Biochemist: A positively charged arginine stands beside a largely hydrophobic patch on our target, an anti-anti-sigma factor from Streptomyces.

The target sequence is: MSGSEETGKTASTEANREVGRVSGQYEAGGAWVVVAHGDFDAACMGTLARALEEGAATHPRLVLDATAVGFADSTFLNALVQASHAADLRLVAPGPLLRRVLEITGVDQVIGIYPSVDSATAQ

The starting design, an 87-residue minibinder, is: MSKRRRKDDDAEDEFLQEFLDFLMKLLRAGQEGDPEKLREIMDEFFEFMENDPDVPPEIKRKYARLFEDEAEEVKEEIKEDEDERDQ

Folding the sequences together gives this model.
Amino acid sequence: MSGSEETGKTASTEANREVGRVSGQYEAGGAWVVVAHGDFDAACMGTLARALEEGAATHPRLVLDATAVGFADSTFLNALVQASHAADLRLVAPGPLLRRVLEITGVDQVIGIYPSVDSATAQ
Amino acid sequence: MSKRRRKDDDAEDEFLQEFLDFLMKLLRAGQEGDPEKLREIMDEFFEFMENDPDVPPEIKRKYARLFEDEAEEVKEEIKEDEDERDQ
Repeated sequence: MSGSEETGKTASTEANREVGRVSGQYEAGGAWVVVAHGDFDAACMGTLARALEEGAATHPRLVLDATAVGFADSTFLNALVQASHAADLRLVAPGPLLRRVLEITGVDQVIGIYPSVDSATAQ
Repeated sequence: MSKRRRKDDDAEDEFLQEFLDFLMKLLRAGQEGDPEKLREIMDEFFEFMENDPDVPPEIKRKYARLFEDEAEEVKEEIKEDEDERDQ
């Protein structure tokens, strides 16, 4: 039996981890804006994935504000790709790690990246 | 006109998701400066590449090359940190 090993050696300060959530949703400039906050993985992606899916179903332009997103795993990226198939997805202010992953994978060639919600909704 | 998609589309999506999981683990191990974790992730990645027969070999080679390039950069970052500590 390979047990899940509890490792105390990587115990960084728990206060630095914020569970990913949708912290706001609103309409701006004809686009639906979804605001994400915290660290995202498969355990907490359900709410964000649903918000993106519902926004894409009602608006042709969808803005994800990632200013407050810390860590994101592959389920986060998969949700972006899925939303980009259904709507014009624009990504605002991805952090350095997320930006590096987008560049390595080439997703930044498919999804527009903007420095602010104002710039993502002006068009 | 049939909307039937080949299983190839589903296999590529699953492969990409696994690749992204490995890539993110790799980058996180680099930020933590953990060479034992880095080695474990690389071993698991290459086992994953050997065990997934559903994806065209040229796609696998592209993503393997991307992963190896990033792994090498992470190794260099960890080695530089160790060299500074030895000073």

How do they meet?

Structural biologist: The structures and outcomes here are all computed, so they are plausible but unmeasured. The binder's first helix lays Leu20, Leu23, Met24 and Leu27 across a target surface that includes Leu77, Leu97, Val101 and Ile104. From its third helix, Glu70 and Glu73 form salt bridges with that arginine, the target's Arg100.

Biochemist: That is our working design, then. Gain, loss or no change from arginine in place of the binder's Glu70?

Structural biologist: A predicted loss. Glu70 pairs with target Arg100 and rests against target Ile104, whereas the mutant cannot be placed reliably. Reversing the charge probably turns an attraction into a repulsion.

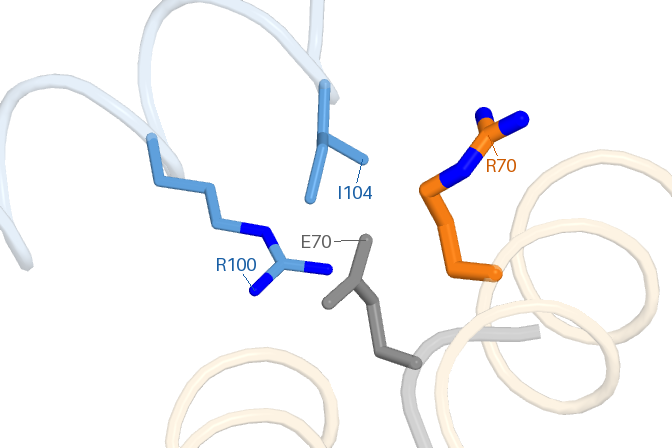
Arginine in place of Glu70 near target Arg100 and Ile104, with the old side chain gray, the new one orange and target residues blue. In every panel, a dashed line is a polar contact in that particular model; the text goes by what most predictions agree on, which may be fewer bonds.

Biochemist: Does threonine in place of Met24, with proline in place of Arg28, improve recognition of the target?

Structural biologist: No, predicted recognition worsens. Met24 touches target Ala72, Asp73, Leu77 and Val101, and Arg28 lies against target Phe71; the mutant has no dependable binding position. Threonine is shorter and more polar, and proline disrupts helices, so either could be responsible.

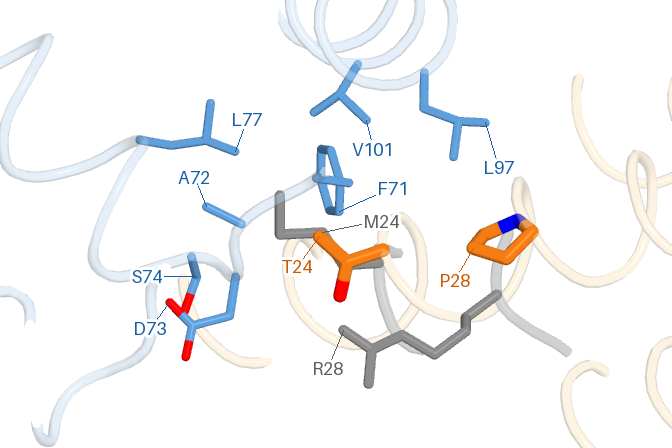
Threonine in place of Met24 and proline in place of Arg28, with target residues including Phe71, Asp73, Leu77 and Val101.

Biochemist: What is the expected binding outcome of arginine in place of Glu73?

Structural biologist: Probably unchanged binding, so Glu73 stays. The salt bridge to target Arg100 disappears, yet the new arginine lies against that residue despite their like charges. This bridge appears more dispensable than Glu70's.

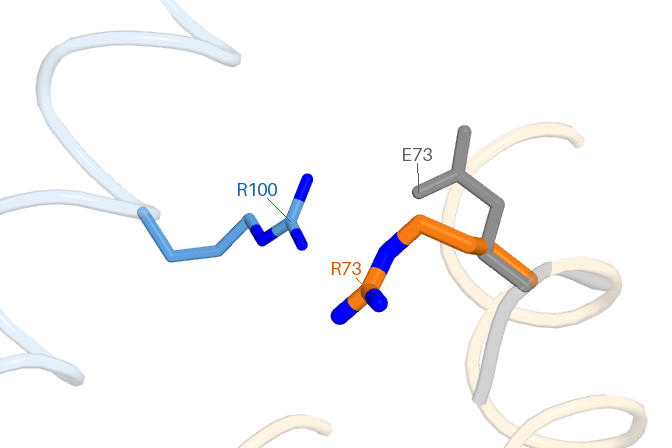
Arginine in place of Glu73 beside target Arg100, with the old binder laid onto the new pose.

Biochemist: Gain, loss or no change from proline in place of Glu73?

Structural biologist: A computed loss, with no trustworthy placement on the target. Since arginine gives up the same salt bridge without apparent cost, I suspect the backbone: proline lacks the amide hydrogen that helps hold the third helix together.

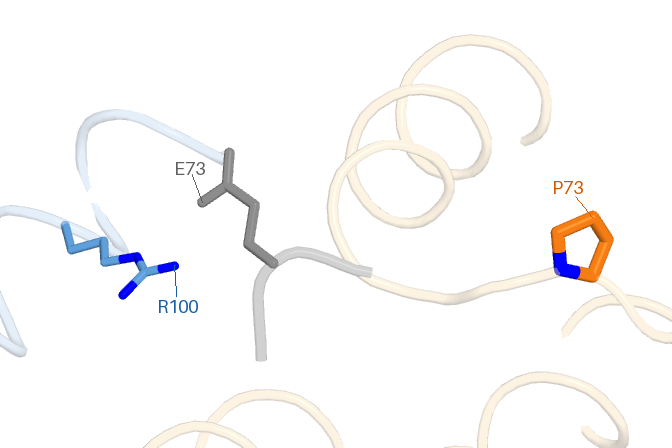
Proline in place of Glu73 near target Arg100, with the mutant laid onto the earlier design's pose.

Biochemist: Is recognition improved by tyrosine in place of Phe19 and glutamate in place of Arg28?

Structural biologist: No, it is predicted to worsen. Phe19 only grazes target Thr105, while Arg28 leans on target Phe71. The mutant's position is uncertain, leaving it open whether the added hydroxyl, the reversed charge or both are to blame.

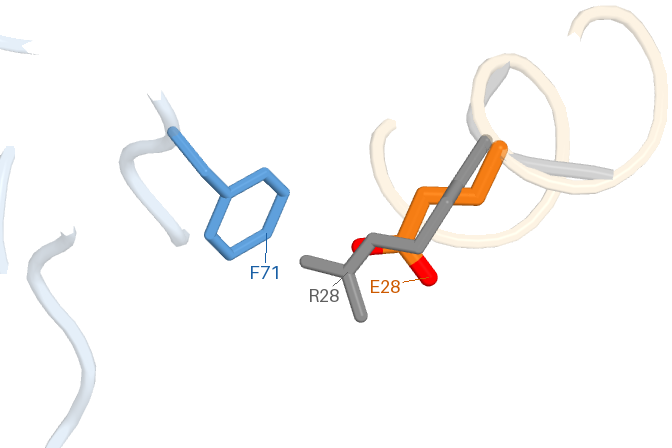
Glutamate in place of Arg28 near target Phe71, with the mutant laid onto the earlier design's pose.

Biochemist: What should we expect from valine in place of Leu20?

Structural biologist: Probably improved binding, and this becomes the working design. Valine keeps leucine's contacts with target Ser74 and Leu77 but lets go of Thr105. Binder Phe19 now meets target Ile104, and binder Asp21 gains a hydrogen bond to the backbone of target Ser74, though binder Met24 leaves target Leu77. The smaller side chain may let the helix settle more favorably.

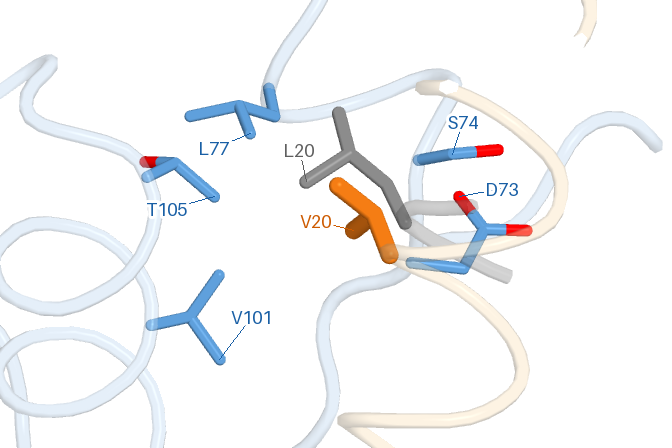
Valine in place of Leu20, with target Asp73, Ser74, Leu77, Val101 and Thr105.

Biochemist: Gain, loss or no change from glutamine in place of Asp34?

Structural biologist: Essentially no predicted change, so the edit is not kept. Neither side chain holds a contact with the target from this loop. A salt bridge appears between binder Glu77 and target Arg100, without evident benefit.

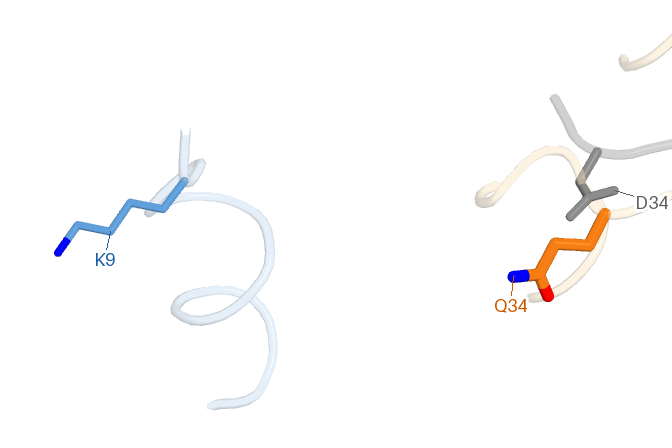
Glutamine in place of Asp34, with target Lys9.

Biochemist: Do valine in place of Leu23 and tyrosine in place of Lys37 confer better recognition?

Structural biologist: No, modelled recognition worsens greatly, and no convincing complex emerges. Leu23 nestles against target Val101 and Ile104, which valine may be too short to reach. Lys37, on the second helix, has no lasting target contact, but its replacement could also contribute.

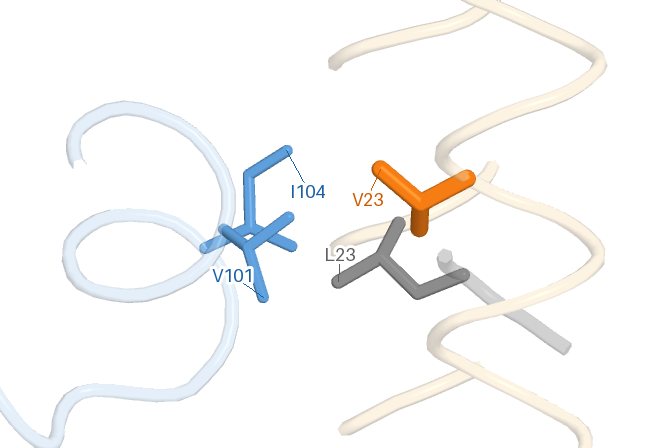
Valine in place of Leu23, with target Val101 and Ile104.

Biochemist: What is the likely outcome of proline in place of Met24?

Structural biologist: Binding is expected to fall sharply. Met24 contacts target Ala72, Asp73 and Val101, and the mutant has no reliable placement. Proline probably both removes that packing and distorts the main binding helix.

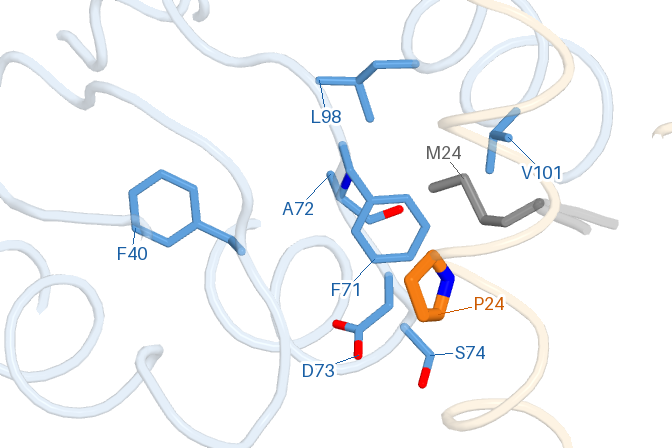
Proline in place of Met24, laid onto the earlier design's pose, with target residues including Phe71, Ala72, Asp73 and Val101.

Biochemist: Gain, loss or no change from alanine in place of Leu27?

Structural biologist: A large predicted loss. Leu27 sits against target Leu97 and Arg100, and without it the binder's position becomes uncertain. Alanine suits helices well, so the missing hydrophobic bulk is the likelier cause.

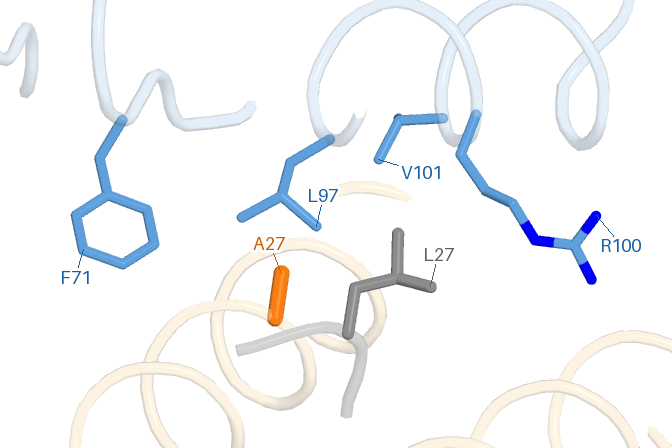
Alanine in place of Leu27, with target Phe71, Leu97, Arg100 and Val101.

Biochemist: Does asparagine in place of Asp34 improve recognition?

Structural biologist: No; predicted recognition is about the same, and Asp34 stays. As with glutamine, removing the charge seems to matter little at a loop position that never steadily engages the target.

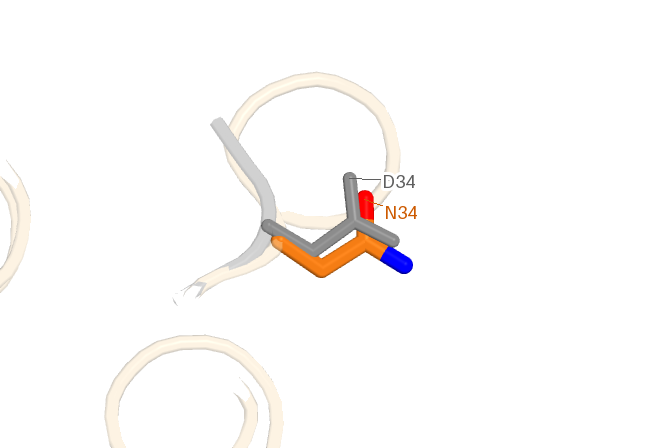
Asparagine in place of Asp34, with the old binder laid onto the new pose and no target residue close enough to draw.

Biochemist: What is the expected outcome of arginine in place of Asp21?

Structural biologist: Probably much diminished binding. Asp21 lies near the target's negative Asp73, so a positive charge might look attractive. But aspartate also hydrogen bonds to target Ser74, including its backbone, and the mutant finds no clear binding position. A long arginine presumably cannot reproduce that close geometry.

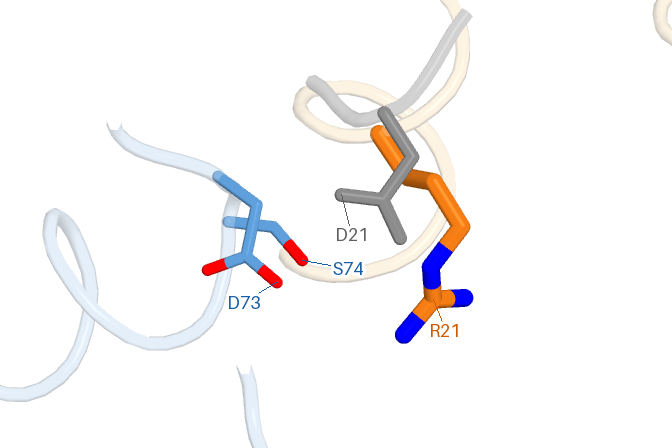
Arginine in place of Asp21, with target Asp73 and Ser74.

Biochemist: Gain, loss or no change from isoleucine in place of Met24 and alanine in place of Lys25?

Structural biologist: A predicted gain, and both join the working design. Ile24 keeps the contact with target Asp73 and trades target Ala72 and Val101 for Phe71 and Leu97. Position 25 has no steady contact either way. Better hydrophobic fit at 24 is plausible, but alanine may also stabilize the helix, and the effects cannot be separated.

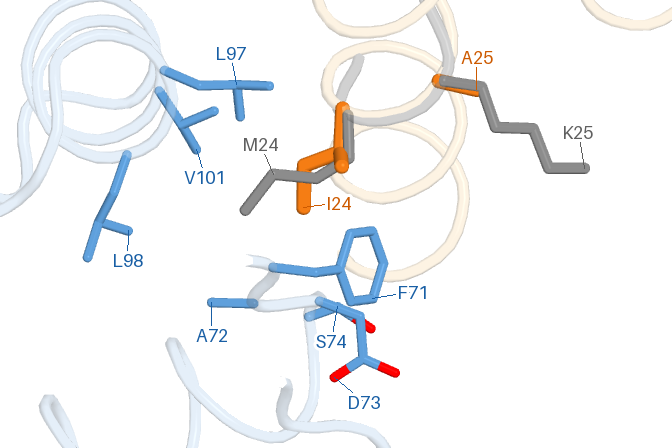
Isoleucine in place of Met24 and alanine in place of Lys25, with target residues including Phe71, Ala72, Asp73, Leu97 and Val101.

Biochemist: Does recognition improve with tyrosine in place of Asp13, phenylalanine in place of Leu16 and glutamate in place of Asp69?

Structural biologist: Yes, it is predicted to, and all three are carried forward. None of the old residues steadily touches the target. Now Tyr13 lies against target Asn78 and hydrogen bonds to it, while Phe16 reaches target Leu77 and Thr105. Glu69 makes no lasting contact, but binder Glu77 gains a salt bridge to target Arg100. The aromatic rings seem to extend the interface, though no single edit can take the credit.

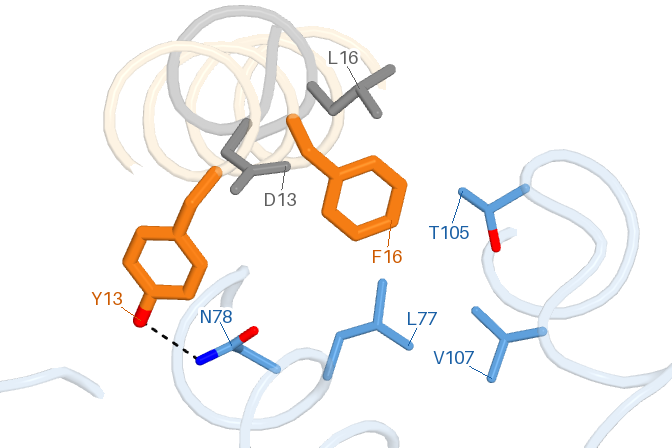
Phenylalanine in place of Leu16 and tyrosine in place of Asp13, with target Leu77, Asn78, Thr105 and Val107.

Biochemist: What should we expect from valine in place of Ile24 and isoleucine in place of Gln31?

Structural biologist: Much weaker predicted binding. Val24 retains target Phe71 but loses Asp73 and Leu97. Binder Arg28 also loses target Leu97, although position 31 touches it before and after. Valine may underfill the space, but Ile31 could share the blame.

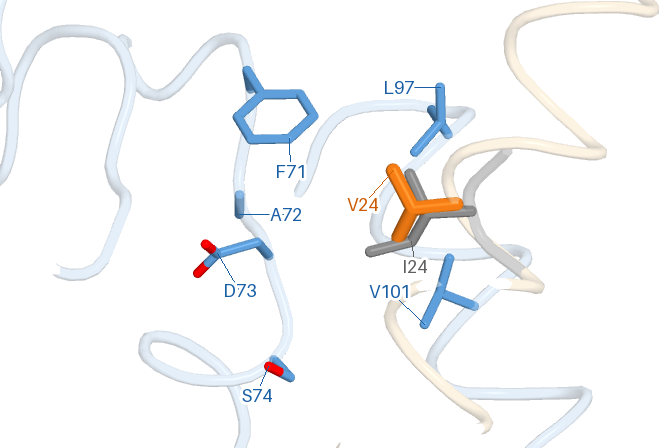
Valine in place of Ile24, with target residues including Phe71, Asp73 and Leu97.

Biochemist: Gain, loss or no change from leucine in place of Gln17?

Structural biologist: A computed gain, so it enters the working design. Glutamine only brushes target Ser74 and Thr75, whereas leucine fits against target Ser74 and Asn78. Even polar residues offer surface for packing, and leucine's shape probably suits this one better.

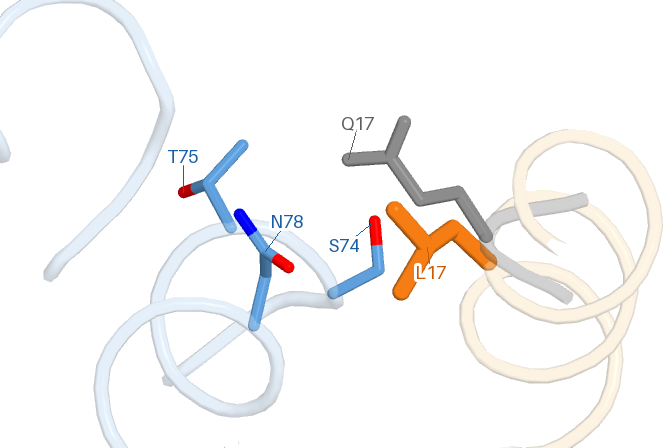
Leucine in place of Gln17, with target Ser74, Thr75 and Asn78.

Biochemist: Does methionine in place of Gln31 confer improved recognition?

Structural biologist: No; modelled recognition is essentially unaffected, and Gln31 stays. Methionine presses against target Leu97, which glutamine now only skims, but binder Leu27 loses its own contact there. The changes may cancel.

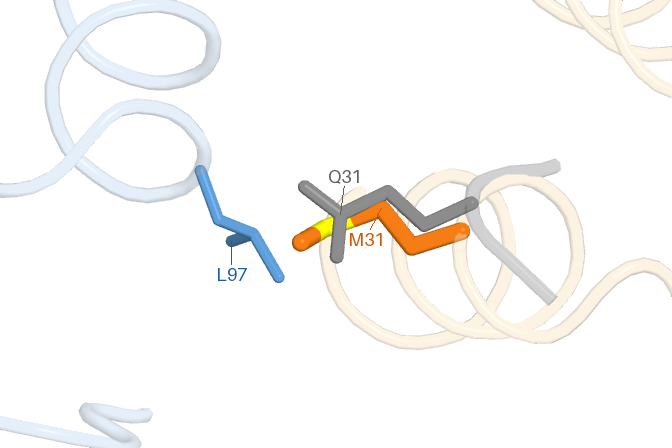
Methionine in place of Gln31, with target Leu97.

Biochemist: Which design comes out best overall?

Structural biologist: The one carrying Tyr13, Phe16, Leu17, Val20, Ile24, Ala25 and Glu69. It is predicted to bind far better than the start, with a confidently modelled interface.

Its sequence is: MSKRRRKDDDAEYEFFLEFVDFLIALLRAGQEGDPEKLREIMDEFFEFMENDPDVPPEIKRKYARLFEEEAEEVKEEIKEDEDERDQ

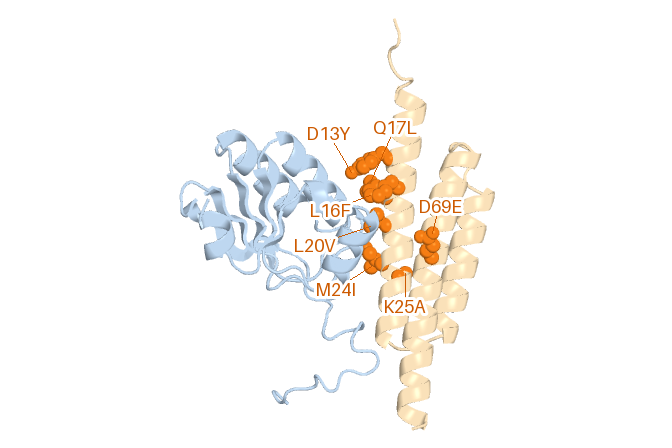
The whole final complex, with the target pale blue, the binder pale orange and side chains that differ from the start as orange spheres.

Biochemist: So what does this target want from a binder?

Structural biologist: The predictions favor an unbroken first helix with hydrophobic side chains sized to each spot. That means compact valine at 20 against target Ser74 and Leu77, leucine at 23 against Val101 and Ile104, isoleucine at 24 against Phe71 and Leu97, and leucine at 27 against Leu97 and Arg100, with binder Arg28 also covering target Phe71. They favor leucine at 17 and, as part of a combined change, aromatic rings at 13 and 16. For polar contacts, they favor aspartate at 21 to hydrogen bond with target Ser74, and glutamate at 70 opposite target Arg100.

Binder positions 31 and 34 tolerate some substitution, and 73 even accepts a reversed charge. The predictions argue against proline in the contacting helices, arginine at 21 or 70, alanine at 27 and, less certainly because other edits accompany them, smaller side chains at 23 or 24.